# Minibinder mutations against a Psychrobacter Dps family ferritin

The target is a ferritin of the Dps family from Psychrobacter.

Target sequence: MTTNQIGLEKKDMSAVIDKLNNLLSSYHVFYINVRGYHWNVKGEHFFSLHQKFEELYTSLQLQIDEIAERVLTLGGTPLHAYSDFAQHSSIKEHKNVFNGKECVKGLVSGLQELIEEQRQVSAVAEEAEDQGTADLVDEYVQQQEKLVWMYNAFLG

Starting binder sequence: SIPSLPPEGQRAAKKRLRALLAPLQQAYRERFIAVMATGEPDAGDRVFAMYDDLKREEREIAARQ

All complexes here are computed models, and the binding outcomes drawn from them are predictions, not measurements.

## Arg11Glu and Asp45Glu

The binder mutations Arg11Glu and Asp45Glu are together predicted to weaken binding. Arg11 grazes target Gln131 and Asp135, while Asp45 hydrogen-bonds to target His45 and Ser48. The variant cannot be placed reliably, but Glu11 may repel target Asp135, and the longer Glu45 may fit its partners less well. The starting sequence remains the working design.

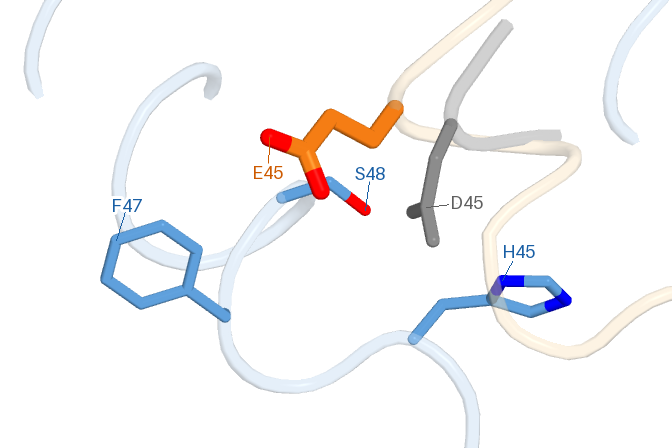
Asp45Glu beside target His45, Phe47 and Ser48, with the old side chain gray, the new one orange and target residues blue. In every panel, a dashed line is a polar contact in that particular model; some don't hold up in repeat predictions, and the text doesn't count them.

## Lys55Trp and Glu58Tyr

Combining Lys55Trp with Glu58Tyr gives a large predicted loss. In the working design, Lys55 forms a salt bridge with target Glu55, despite lying near the like-charged target Lys52, and Glu58 pairs with target Lys146. Neutral rings can make neither salt bridge and add considerable bulk, either of which could explain why no dependable complex emerges. Neither mutation is kept.

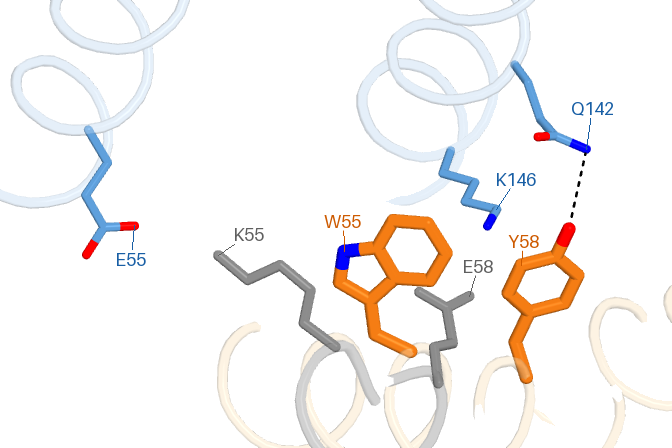
Lys55Trp and Glu58Tyr with target Glu55, Gln142 and Lys146.

## Arg29Trp and Phe48Leu

The variant carrying Arg29Trp and Phe48Leu is predicted to weaken binding sharply and is dropped. Arg29 lies against target Trp149, and Phe48 sits among target Ser48, Leu49, Lys52, Met150, Tyr151 and Phe154. The new arrangement is too uncertain to read. Tryptophan might crowd target Trp149, but this pair alone cannot separate the two changes.

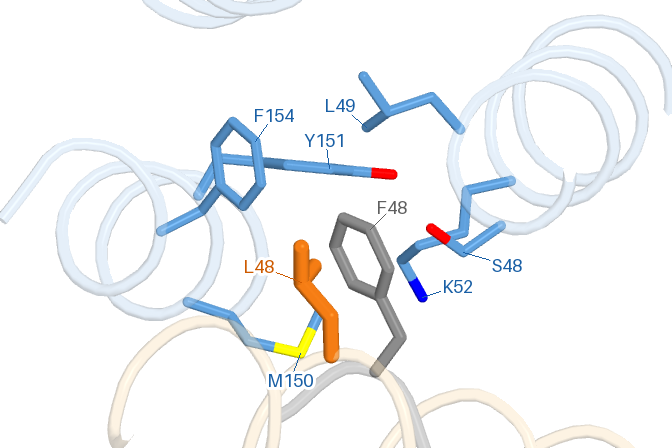
Phe48Leu among target Ser48, Leu49, Lys52, Met150, Tyr151 and Phe154.

## Ala22Arg

Ala22Arg leaves predicted binding about the same. Neither alanine nor arginine makes a lasting contact with the target from this point on the first helix, so the added charge appears to find no partner. The working design keeps Ala22.

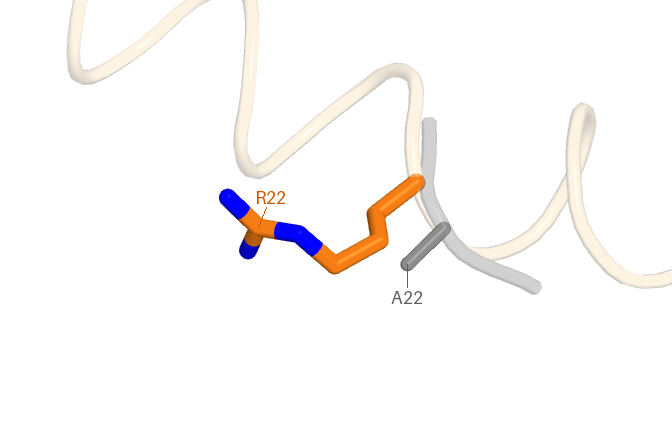
Ala22Arg, with no target residue near enough to draw.

## Pro6Ser, Ile33Ala and Phe48Leu

Together, Pro6Ser, Ile33Ala and Phe48Leu are predicted to strengthen binding, and all three enter the working design. Position 6, in a loop, and position 33, on the first helix, have no stable target contact before or after. Leu48 retains the neighbors of Phe48 and adds a hydrogen bond involving the backbone with target Lys52, while binder Tyr51 stops touching target Lys146.

The smaller hydrophobic side chain may let the second helix settle better, though no single mutation can be credited. Since leucine is tolerated here, Arg29Trp becomes the likelier cause of the earlier loss.

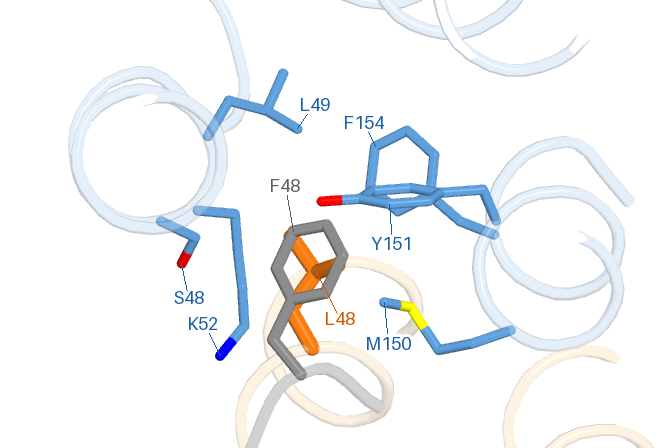
Phe48Leu surrounded by target Ser48, Leu49, Lys52, Met150, Tyr151 and Phe154.

## Pro41Glu, Leu48Pro and Asp52Leu

Pro41Glu, Leu48Pro and Asp52Leu bring a large predicted loss and are discarded. Pro41 only brushes target Glu44 and His45, but Leu48 is central to the interface and Asp52 forms a salt bridge with target Lys52. The variant has no trustworthy placement. Proline probably disturbs the second helix, Leu52 gives up the charge pair, and Glu41 may be repelled by target Glu44.

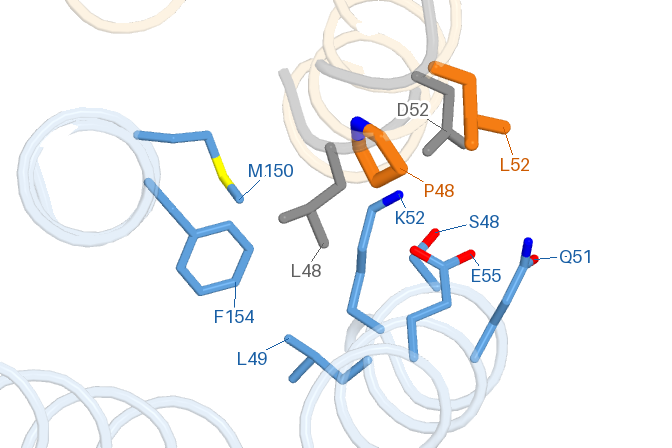
Leu48Pro and Asp52Leu overlaid on the earlier design's pose, near target residues including Ser48, Lys52, Glu55 and Phe154.

## Met36Lys and Gly44Asp

With Met36Lys and Gly44Asp, binding is predicted to weaken greatly, so the working design stands. Met36 rests on target Ala153 and Phe154, and Gly44 lies just within reach of target His45 and Phe154. The new contacts are unresolved, but both mutations put charge beside the same aromatic ring, where shedding water would plausibly be costly.

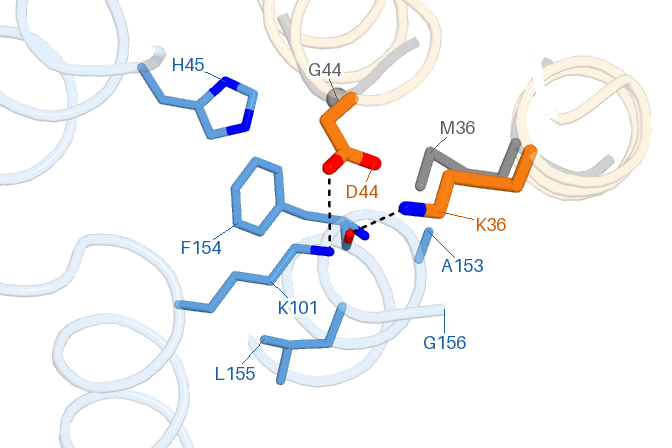
Met36Lys and Gly44Asp with target residues including His45, Ala153 and Phe154.

## Tyr51Phe

Tyr51Phe on its own yields a predicted gain and is carried forward. Tyrosine contacts target Leu147 and Met150, whereas phenylalanine lies against target Lys52, Met150 and Tyr151. Losing the hydroxyl seems to let the ring nestle into a largely nonpolar spot.

Nearby, binder Glu58 gains packing against target Lys146, binder Leu48 loses touch with target Met150, and binder Lys55 no longer sits close to the like charge of target Lys52.

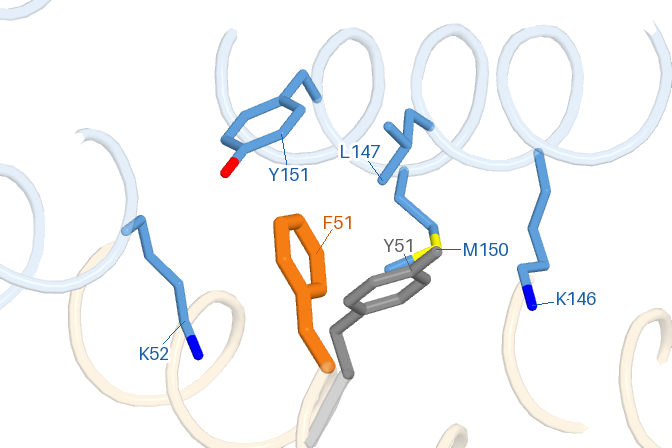
Tyr51Phe with target Lys52, Lys146, Leu147, Met150 and Tyr151.

## Lys15Arg

Lys15Arg makes essentially no difference to predicted binding. The swap preserves the positive charge at a first-helix position where neither side chain consistently reaches the target. Lys15 stays.

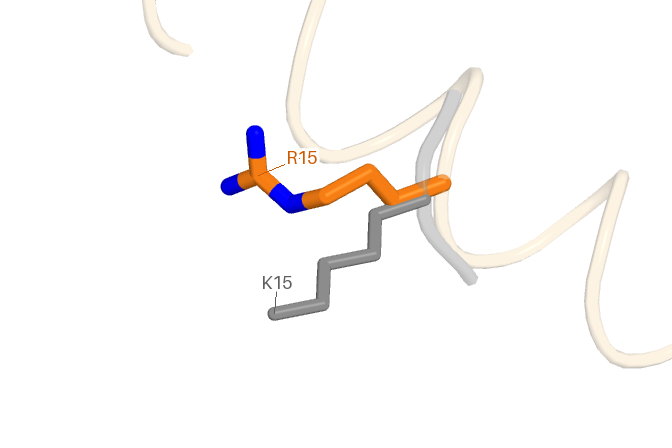
Lys15Arg, with no target residue within drawing distance.

## Ala49Gly and Lys55Tyr

Pairing Ala49Gly with Lys55Tyr is predicted to strengthen binding, and both join the working design. Position 49 makes no persistent target contact in either form. Lys55 by now only skims target Glu55, while Tyr55 leans on target Met150. Binder Arg11 also gains packing against target Asp135, although binder Lys14 loses a salt bridge to target Glu139 and binder Leu54 leaves target Trp149.

Better coverage of the target methionine is a reasonable explanation, but the tyrosine is not tested apart from the glycine.

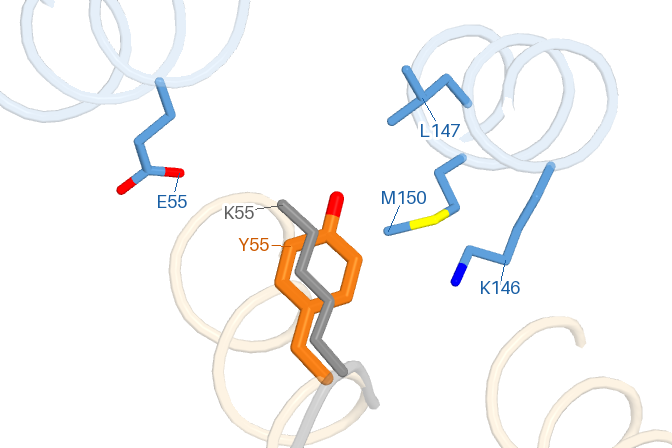
Lys55Tyr beside target Glu55, Lys146, Leu147 and Met150.

## Arg29Leu, Leu48Val and Tyr55Leu

Arg29Leu, Leu48Val and Tyr55Leu add up to a large predicted loss, and none is retained. Leu29 still meets target Trp149. Val48 keeps target Ser48, Lys52 and Phe154 but no longer reaches target Leu49 or Tyr151, and Leu55 touches target Lys146 in place of Met150.

Binder Lys14 and Leu54 regain their contacts with target Glu139 and Trp149, respectively. These apparently cannot offset thinner packing at the center, and valine's poorer fit to a helix may also contribute.

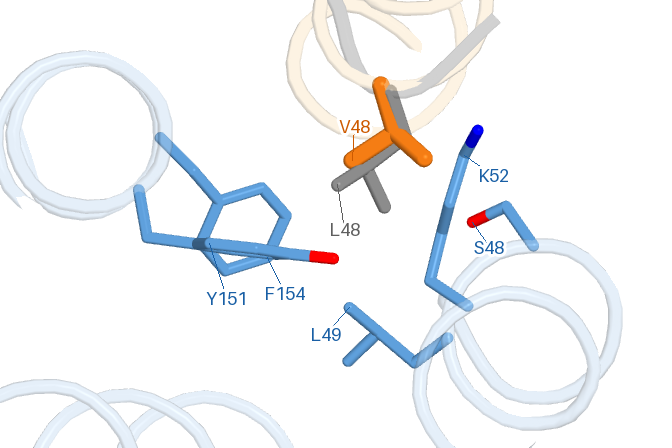
Leu48Val among target Ser48, Leu49, Lys52, Tyr151 and Phe154.

## Arg29Ile, Leu48Phe and Phe51Pro

Introducing Arg29Ile, Leu48Phe and Phe51Pro is predicted to weaken binding severely, and the variant is set aside. Its position on the target is uncertain. Pro51 is the leading suspect, since it removes the ring lying against target Lys52, Met150 and Tyr151 and interrupts helical hydrogen bonding. The changes at position 29, beside target Trp149, and at position 48 may add to the cost.

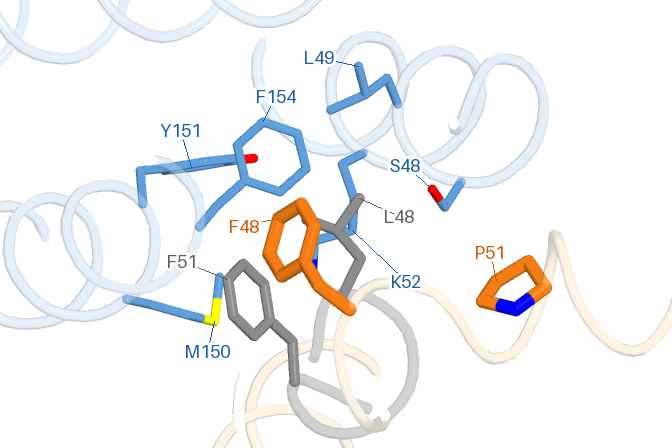
Leu48Phe and Phe51Pro with target Ser48, Leu49, Lys52, Met150, Tyr151 and Phe154.

## Phe51Val

The single mutation Phe51Val produces a large predicted loss. Valine holds on to target Met150 but falls short of target Lys52 and Tyr151, and binder Leu54 shifts from target Met150 to Trp149. Being hydrophobic is evidently not enough here, and the reach and flat face of the ring seem to matter. Phe51 remains.

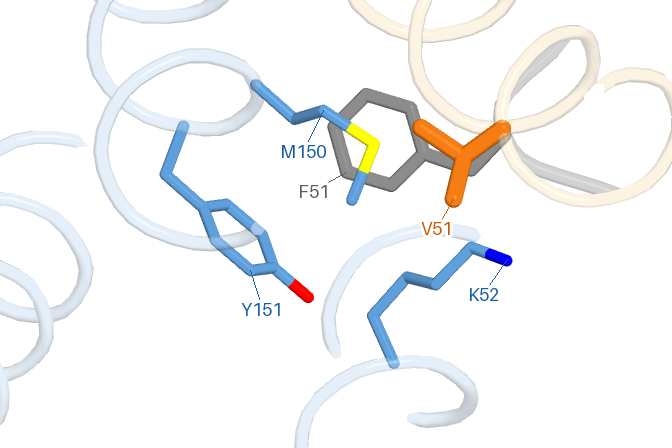
Phe51Val next to target Lys52, Met150 and Tyr151.

## Arg29Lys

After Arg29Lys, predicted binding is roughly unchanged. Lysine lies against target Trp149 as arginine does, suggesting that either long, positively charged side chain suits the indole ring. Binder Arg11 loses its packing against target Asp135 at no evident cost. The working design retains Arg29.

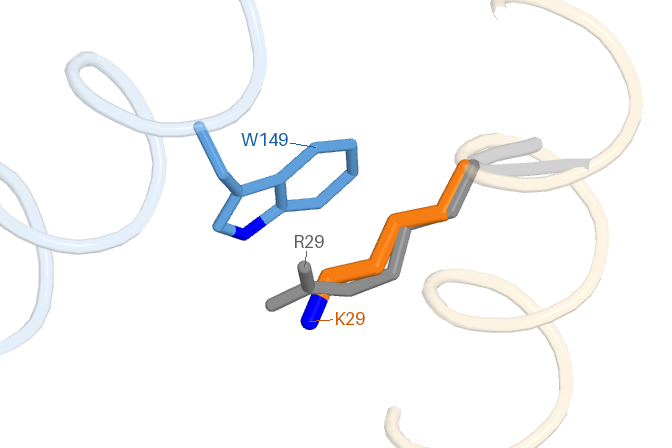
Arg29Lys beside target Trp149.

## Phe32Arg and Tyr55Pro

Phe32Arg with Tyr55Pro is predicted to weaken binding by a wide margin and is not adopted. Phe32 spans target Trp149, Met150 and Ala153, and Tyr55 covers the same methionine. Modeling gives no clear bound arrangement for the variant. A charge on this nonpolar patch and a proline within the second helix are both plausible causes.

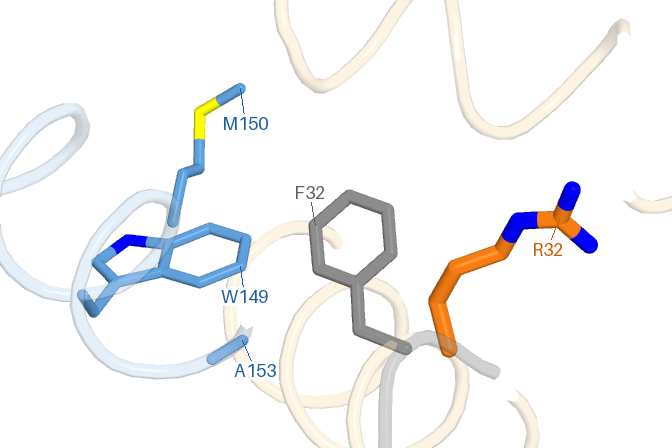
Phe32Arg overlaid on the earlier design's pose, with target Trp149, Met150 and Ala153.

## Phe51Tyr and Tyr55Gln

For Phe51Tyr plus Tyr55Gln, the result is a large predicted loss, and both are rejected. Tyr51 returns to target Leu147 and Met150, giving up target Lys52 and Tyr151, while Gln55 finds no lasting partner. Binder Leu48 regains target Met150 as binder Leu54 moves from it to target Trp149. The earlier comparison at position 51 suggests that the hydroxyl explains some of the loss, and removing the ring at 55 probably deepens it.

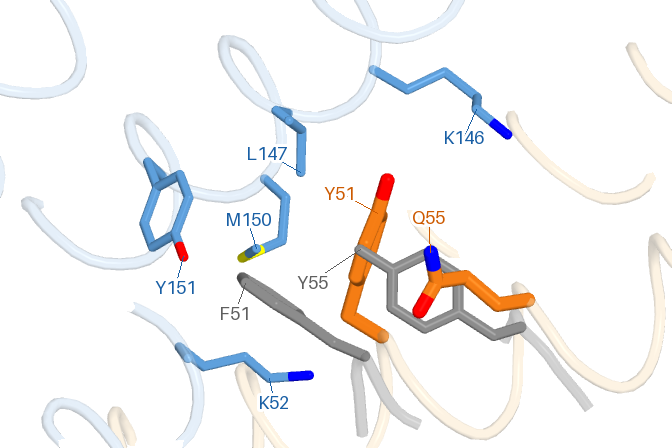
Phe51Tyr and Tyr55Gln with target Lys52, Lys146, Leu147, Met150 and Tyr151.

## Asp45Ser and Glu58Asp

Asp45Ser and Glu58Asp are jointly predicted to weaken binding, so neither is kept. Ser45 still hydrogen-bonds to target His45 and Ser48, adding a backbone hydrogen bond with the histidine, and Asp58 preserves the salt bridge to target Lys146. Binder Leu54 picks up target Trp149, and binder Arg11 loses packing against target Asp135. These contacts do not clearly explain the loss.

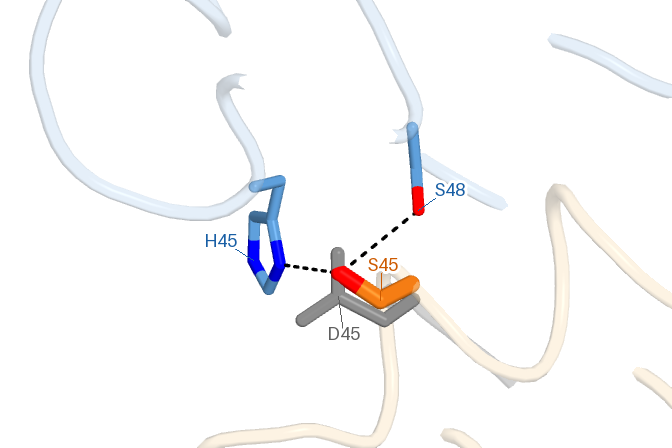
Asp45Ser with target His45 and Ser48.

## Asp45Thr and Leu54Lys

The combination of Asp45Thr and Leu54Lys leads to a large predicted loss and is also dropped. Asp45 bonds to target His45 and Ser48, and Leu54 rests against target Met150. The variant's contacts cannot be established, but branched threonine may suit the polar site poorly, and lysine brings charge to a hydrophobic contact.

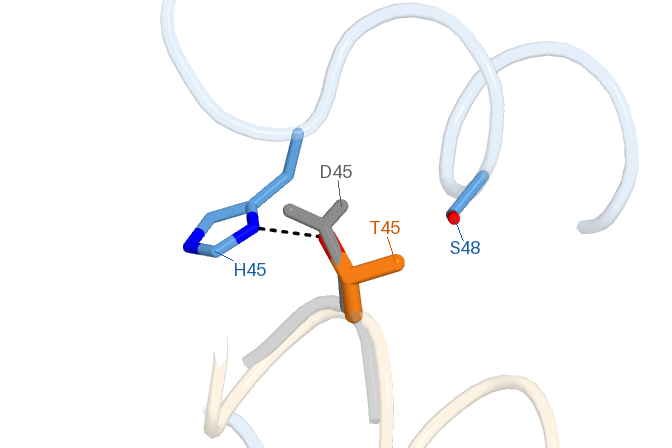
Asp45Thr beside target His45 and Ser48.

## Pro6Ser, Ile33Ala, Phe48Leu, Ala49Gly, Tyr51Phe and Lys55Tyr together

The best design overall carries these six mutations. It shows a large predicted gain over the starting binder, and its interface is modeled with confidence.

Final binder sequence: SIPSLSPEGQRAAKKRLRALLAPLQQAYRERFAAVMATGEPDAGDRVLGMFDDLYREEREIAARQ

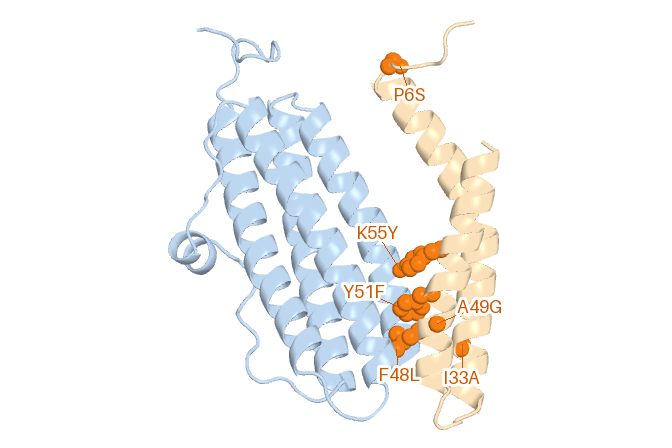
The whole final complex, with the target pale blue, the binder pale orange and side chains that differ from the start as orange spheres.

## What the predictions favor

The predictions favor close nonpolar coverage of target Trp149, Met150, Tyr151 and Phe154. The clearest preference is at binder position 51, where phenylalanine outperforms both tyrosine and valine in single mutations. Leucine at 48 and tyrosine at 55 also appear favorable, although each arrives with other changes. Binder Phe32, Met36, Val47 and Leu54 complete the hydrophobic face, while Gln25 and either arginine or lysine at 29 lie against target Trp149.

Around this core, the favored design matches polar groups: binder Asp45 with target His45 and Ser48, Asp52 with target Lys52, Glu58 with target Lys146, Arg11 with target Asp135, and Arg18 with target Gln142.

The models argue against a small side chain at 51. On the less direct evidence of combined mutations, they also discourage proline within the second helix, new charges on the hydrophobic face, valine at 48, tryptophan at 29, and replacing the acidic residues at 45, 52 and 58.